# Reading a nanobody interface on an acyl carrier protein

The starting design is a nanobody that sits against a largely helical face of a Streptomyces acyl carrier protein. All structures and binding effects here come from computation, and none has been measured in a laboratory.

Target: MMHAFEERIAKVLSTDFEITPDAVDSDVTLALLKFDSLTLVELALVLEKEFGITVEEGELTDTMTIGDTAALVAAKGTAVR

Starting nanobody: QVQLQESGGGLVQPGGSLRLSCAASGLTFRIVETGWFRQAPGKEREFVAMIIPIGPYTDYADSVKGRFTISRDNGKNTVYLQMDSLKPEDTAVYYCAALIVERLGPGSYRLDDSWGQGTQVTVSS

A model of the two together, with the target as the first chain:
Amino acid sequence: MMHAFEERIAKVLSTDFEITPDAVDSDVTLALLKFDSLTLVELALVLEKEFGITVEEGELTDTMTIGDTAALVAAKGTAVR
Amino acid sequence: QVQLQESGGGLVQPGGSLRLSCAASGLTFRIVETGWFRQAPGKEREFVAMIIPIGPYTDYADSVKGRFTISRDNGKNTVYLQMDSLKPEDTAVYYCAALIVERLGPGSYRLDDSWGQGTQVTVSS
């Protein structure tokens, strides 16, 4: 099942980080998209603003996929612990 | 884990209105997104509308834009689909579906789906 929530995460990536839609796939790691430590901080801030959540230090890493990132944001928005 | 129950279907004349309800039970705090899909006889199931409470965000299939409205009752774990200006082409079984987040371990999460059983909507003279 294609998840509209993951598509919204992908849209944030393409809009705010200039990643082409063709490069955005649930299984692609942030490292493959060239996210470094500075860019991960920027992504966390954008996600906090877009979804009204708090991302703690170390929760977002470059080994995470786009799918993992979507699941983290979902967990933060639904208070899953 | 999460159970969904649709209600509100029935028979209605063209131009009429119906409101569908999707009541969620179980571990409802895990629901990320709720949507409506429909399936007419002999056709594949198609997207109708969705709502994501964090953000918030809604979207609709082009065929229902301006006629259908999705909304959510925060206090009752219920999502509604208000269907106005109904046409015979809207005749289908309507399914509610939810996207669920699970925690697999520290910092590890997975998204999964839950589906209702469907409610029949028939638009006919």
């Amino acid at each position: 099942m294609m998840h509209a929530f993951e598509e919204r995460i992908a849209k944030v990536l393409s809009t705010d980080f200039e990643i082409t839609p063709d490069a955005v796939d649930s299984d692609v790691t942030l490292a493959l998209l060239k996210f470094d430590s500075l860019t991960l901080v920027e992504l966390a801030l954008v996600l906090e603003k877009e979804f009204g959540i708090t991302v703690e230090e170390g929760e977002l890493t470059d080994t995470m996929t786009i799918g993992d990132t979507a699941a983290l944001v979902a967990a933060k928005g639904t208070a899953v612990r | 884990q999460v159970q969904l129950q649709e209600s509100g279907g029935g028979l209605v004349q063209p131009g009429g209105s119906l409101r569908l309800s999707c009541a969620a039970s179980g571990l409802t705090f895990r629901i990320v997104e709720t949507g409506w899909f429909r399936q007419a006889p002999g056709k594949e199931r198609e997207f109708v509308a969705m709502i994501i409470p964090i953000g918030p965000y809604t979207d609709y299939a082009d065929s229902v834009k301006g006629r259908f409205t999705i909304s959510r009752d925060n206090g009752k774990n219920t999502v509604y689909l208000q269907m106005d200006s109904l046409k015979p082409e809207d005749t289908a079984v309507y399914y509610c579906a939810a996207l669920i987040v699970e925690r697999l371990g520290p910092g590890s999460y997975r998204l999964d789906d839950s589906w209702g059983q469907g409610t029949q909507v028939t638009v006919s003279s």

Numbering is sequential along each chain, without an antibody scheme. In the binder's CDR1, V32 rests on target F5 and A74, while E33 hydrogen-bonds to the backbone of F5. In CDR2, I52 and I54 also meet F5, and Y57 meets target R8. From CDR3, V101, Y109 and L111 cover the target's alanine-rich helix around A71 to A75, while D113 and framework W115 reach target M1.

## Trial 1: F29R

If the binder carried F29R, would its predicted binding get stronger?

Result: No, it would weaken instead. F29 in CDR1 only grazes target T78, yet with a flexible, charged arginine there, the binder cannot be placed reliably. So faint a contact does not explain the loss.

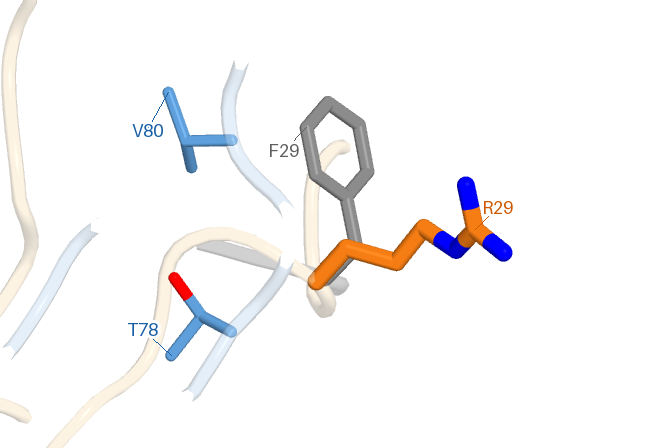
F29R is overlaid on the earlier pose near target T78 and V80, with the old side chain gray, the new one orange and target residues blue. Each close-up shows one of several predicted models, with close polar atoms joined by dashes; a bond that most other predictions lack is treated as absent in the text.

## Trial 2: I54W, L99H and Y109E

Is the I54W, L99H, Y109E variant predicted to bind better, worse or the same as the running best?

Result: Worse. No dependable pose emerges. Binder I54 lies against target F5, F51 and G77, L99 brushes H3 and F5, and Y109 covers A71, L72 and A75. Tryptophan may crowd the first site, and glutamate may suit the last, nonpolar one poorly, but the effects cannot be separated.

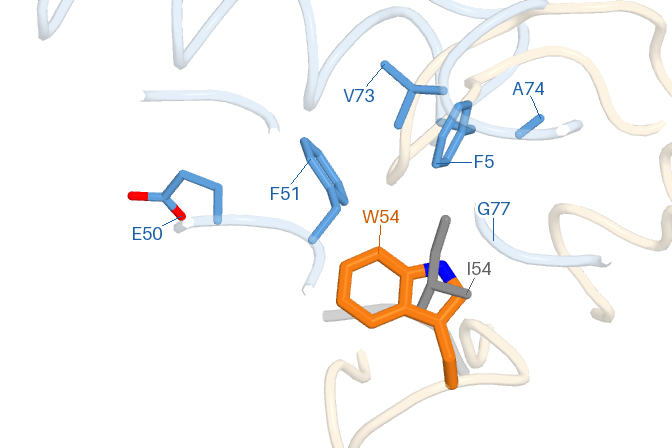
I54W is overlaid on the earlier pose among target F5, F51, A74 and G77.

## Trial 3: G55N, Y109M and L111E

True or false: G55N, Y109M and L111E together would boost predicted affinity.

Result: False; predicted affinity goes down. The binder's position becomes uncertain. G55 only skims target R8, but Y109 and L111 both lean on target A71. L111 also meets target E6, so a glutamate there could bring like charges together.

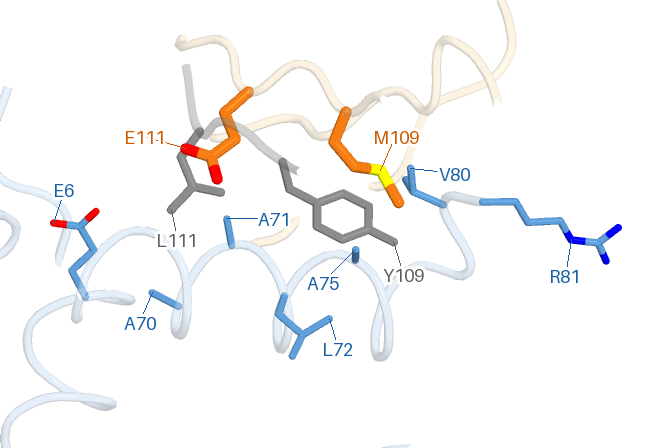
Y109M and L111E are overlaid on the earlier pose beside target E6, A71, L72 and A75.

## Trial 4: M50I

With M50I, would the binder be expected to hold the target more tightly?

Result: Yes, predicted binding gets stronger. In CDR2, methionine hardly reaches target A4, whereas isoleucine settles against it. The branched, less flexible side chain probably offers a firmer surface for alanine's methyl group. M50I enters the running best.

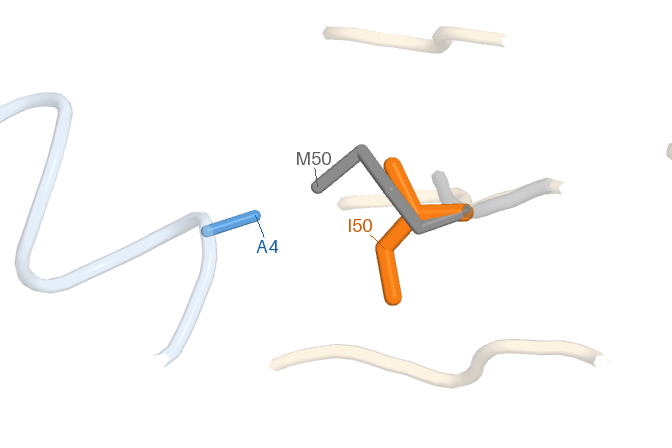
M50I is shown beside target A4.

## Trial 5: V32Y and Y109N

Does the V32Y, Y109N variant come out better, worse or the same in predicted binding?

Result: Much worse. The complex has no trustworthy arrangement. Binder V32 fits against target F5 and A74, where tyrosine may be too large. At 109, asparagine offers a small polar group where a ring covered nonpolar residues. Either change could be responsible.

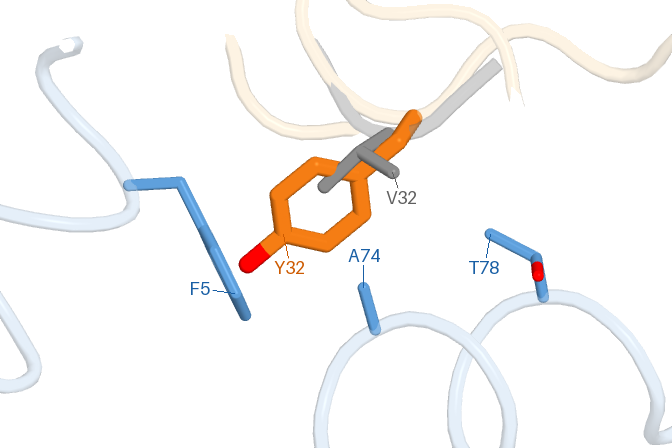
V32Y is overlaid on the earlier pose near target F5, A74 and T78.

## Trial 6: V32Q and V101W

True or false: V32Q with V101W would raise computed affinity.

Result: False; computed affinity falls sharply. Both binder valines touch target A74, with V32 also meeting F5 and V101 meeting A75. After the changes, the binding position is unresolved. Alanines let a partner come very close, so these longer side chains may lack room.

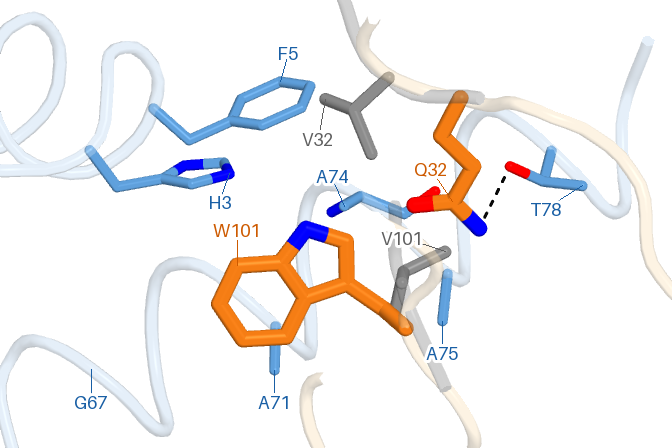
V32Q and V101W are shown with target F5, A71, A74, A75 and T78.

## Trial 7: Y57Q, R110M and L111V

If the binder carried Y57Q, R110M and L111V, would its modelled binding strengthen?

Result: No, it would weaken greatly. The variant lacks a credible pose. In the running best, Y57 lies against target R8, R110 grazes A71, and L111 spans E6, A70 and A71. Valine may fall short of leucine's reach, though losing the ring at 57 could matter too.

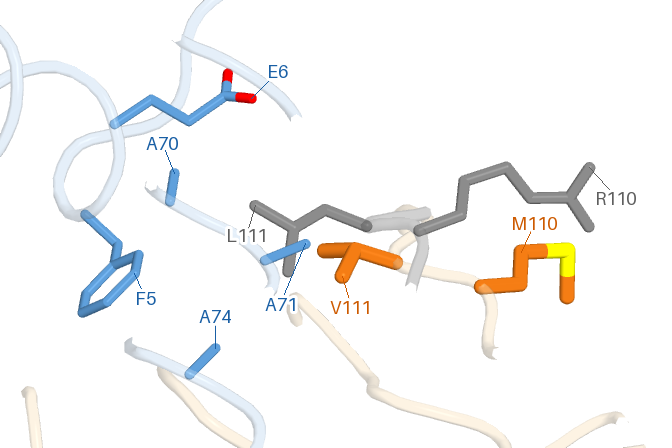
L111V and R110M are overlaid on the earlier pose near target E6, A70 and A71.

## Trial 8: V101Y

Is V101Y better, worse or the same as the running best for predicted binding?

Result: Much worse. This change alone leaves the binder without a reliable placement. Valine sits directly on target A74 and A75, and that flat helix surface probably has no hollow to take a large ring. The same reasoning fits the tryptophan in trial 6.

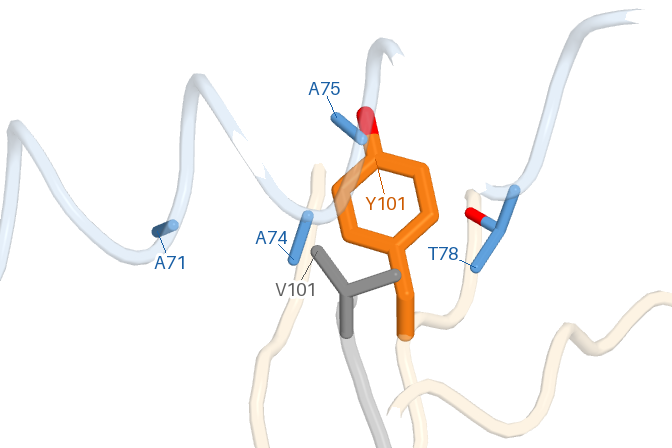
V101Y is overlaid on the earlier pose against target A71, A74, A75 and T78.

## Trial 9: F29Y and L111E

True or false: F29Y plus L111E would increase the expected affinity.

Result: False; expected affinity drops steeply. No convincing complex forms in the prediction. F29Y adds a hydroxyl at a marginal contact with target T78. L111E puts a negative charge near target E6, A70 and A71, as in trial 3, making it a plausible but unproven cause.

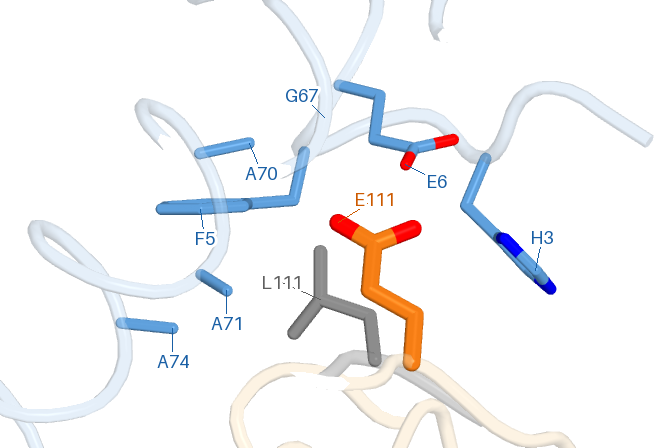
L111E is overlaid on the earlier pose among target F5, E6, A70 and A71.

## Trial 10: I54F, G55D and T58I

Would I54F, G55D and T58I in CDR2 make predicted binding stronger?

Result: Yes, it gets stronger. Like isoleucine, F54 meets target F5, A74 and G77; it gains T78 but gives up F51 and a backbone hydrogen bond to R8. Where glycine made only glancing contacts, D55 forms a salt bridge with target R8. Position 58 has no lasting contact either way. The ring and the charge pair may both help, and all three changes carry forward.

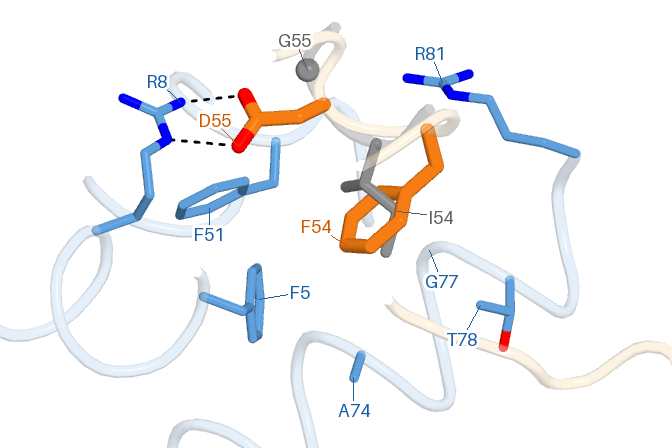
I54F and G55D are shown with target F5, R8, A74, G77 and T78.

## Trial 11: F29S, I52T and E102R

Is the F29S, I52T, E102R variant expected to bind better, worse or the same?

Result: Much worse. Binder I52 rests on target A4 and F5, whereas threonine merely brushes R8. S29 picks up a faint touch on target T78, and position 102 stays out of steady contact. Elsewhere, binder L111 loses target E6, while F37, V101 and R103 gain contacts at the target's ends. These apparently cannot make up for the losses.

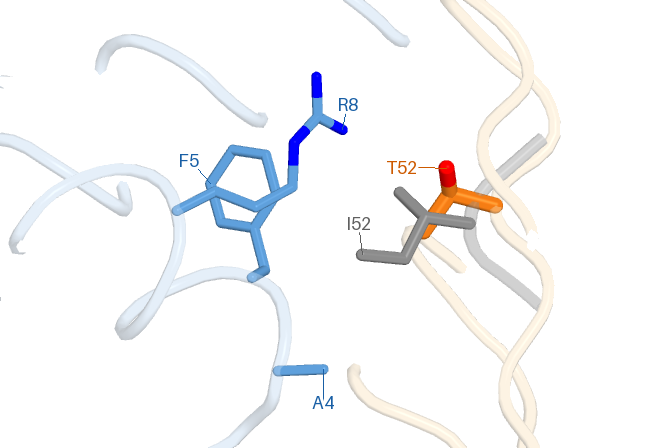
I52T is shown near target A4, F5 and R8.

## Trial 12: E33Q and I52Y

True or false: E33Q with I52Y would improve predicted affinity.

Result: False; predicted affinity is far lower. The binder no longer docks convincingly. E33 hydrogen-bonds to the backbone of target A4 and F5 at the start of a helix, where exposed NH groups favor a negative charge. Glutamine lacks that charge, and tyrosine may overfill the space I52 occupies against the same residues.

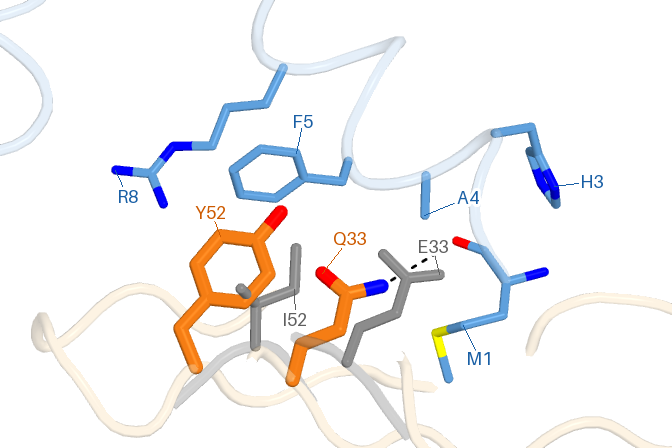
I52Y and E33Q are shown with target H3, A4, F5 and R8.

## Trial 13: I31P and D55A

If the binder carried I31P and D55A, would its computed binding get stronger?

Result: Yes, it would. A55 gives up the salt bridge but makes a backbone hydrogen bond to target R8 and meets F51, so the charge pair appears dispensable. P31 grazes target T78 just as isoleucine does, while binder F29 now lies against A75, T78 and A79. Proline may steady CDR1 in that position, though neither change is tested alone. Both join the running best.

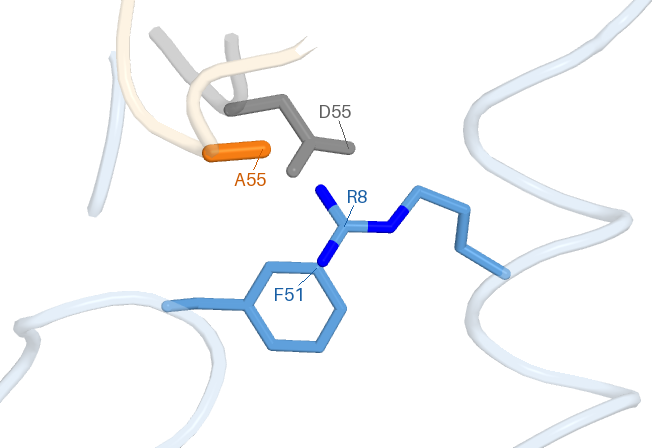
D55A is shown beside target R8 and F51.

## Trial 14: L99F, Y109F and D113A

For predicted binding, is the L99F, Y109F, D113A variant better, worse or the same?

Result: Much worse. The pose becomes unreliable. Binder L99 now touches target F5, where a ring may crowd it. D113 meets target M1 and hydrogen-bonds to H3, a bond alanine's side chain cannot make. Y109F keeps the ring that covers A71, L72 and A75, but its share of the loss is unknown.

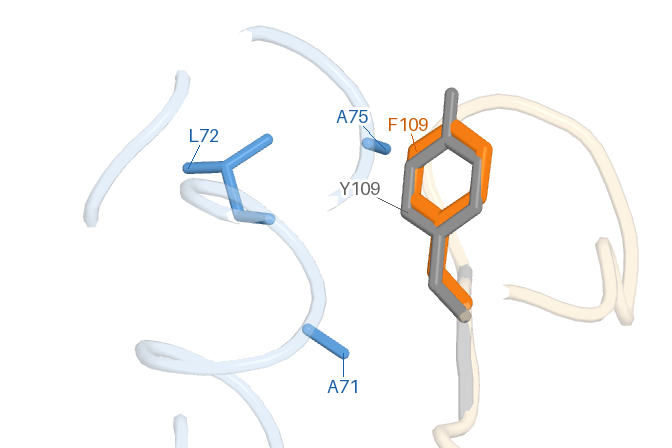
Y109F is shown against target A71, L72 and A75.

## Trial 15: I52T

True or false: I52T on its own would boost modelled affinity.

Result: False; modelled affinity goes down. Threonine keeps none of isoleucine's hold on target A4 and F5. Binder A55 also loses target F51, and D113 loses its close fit against H3. The smaller, more polar side chain probably underfills this site, which may explain part of trial 11.

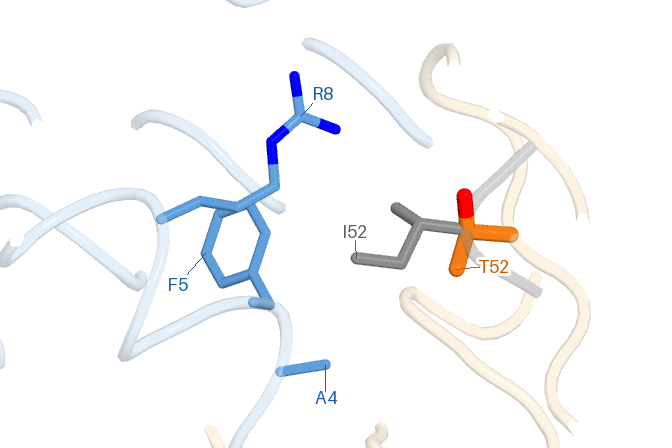
I52T is shown with target A4, F5 and R8.

## Trial 16: V101L, P106Y and R110V

With V101L, P106Y and R110V in CDR3, would predicted binding get stronger?

Result: No, it would weaken. L101 keeps valine's contacts with target A74 and A75, position 106 makes no steady contact either way, and V110 loses a faint touch on A71. Binder F29, however, comes away from target A75, T78 and A79. The longer leucine may displace it, but this combination cannot establish that.

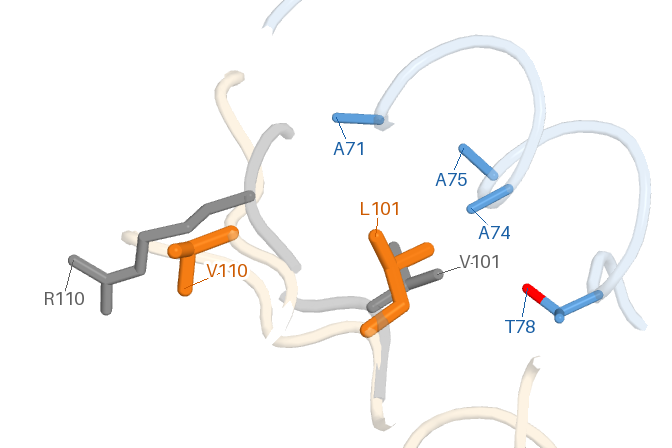
V101L and R110V are shown near target A71, A74, A75 and T78.

## What this target wants

The overall best is the design from trial 13, carrying I31P, M50I, I54F, G55A and T58I. Its predicted binding is far better than the start's, with moderate confidence in the interface.

Final nanobody: QVQLQESGGGLVQPGGSLRLSCAASGLTFRPVETGWFRQAPGKEREFVAIIIPFAPYIDYADSVKGRFTISRDNGKNTVYLQMDSLKPEDTAVYYCAALIVERLGPGSYRLDDSWGQGTQVTVSS

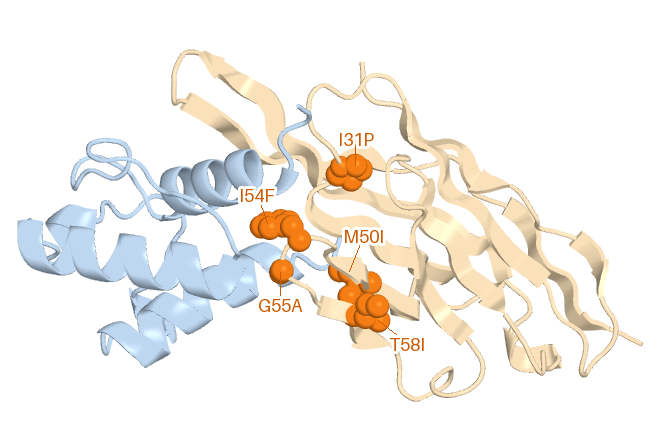
The whole final complex shows the target in pale blue and the binder in pale orange, with side chains that differ from the start as orange spheres.

The predictions favor a closely fitted nonpolar surface around target F5 and the alanine-rich helix. On the binder, that means compact valines at 32 and 101, isoleucine at 52, and leucines at 99 and 111. Isoleucine at 50 also improves the prediction, although its contact with target A4 is not evident in the final design. Rings fit at binder positions 29, 54 and 109, and a small alanine at 55 sits by target R8 and F51. Binder E33 and D113 supply hydrogen bonds near the target's N terminus.

Single changes argue against tyrosine at binder position 101, threonine at 52 and arginine at 29. Combined changes suggest, less firmly, avoiding longer side chains at 32, negative charge at 111, and loss of the acidic groups at 33 and 113.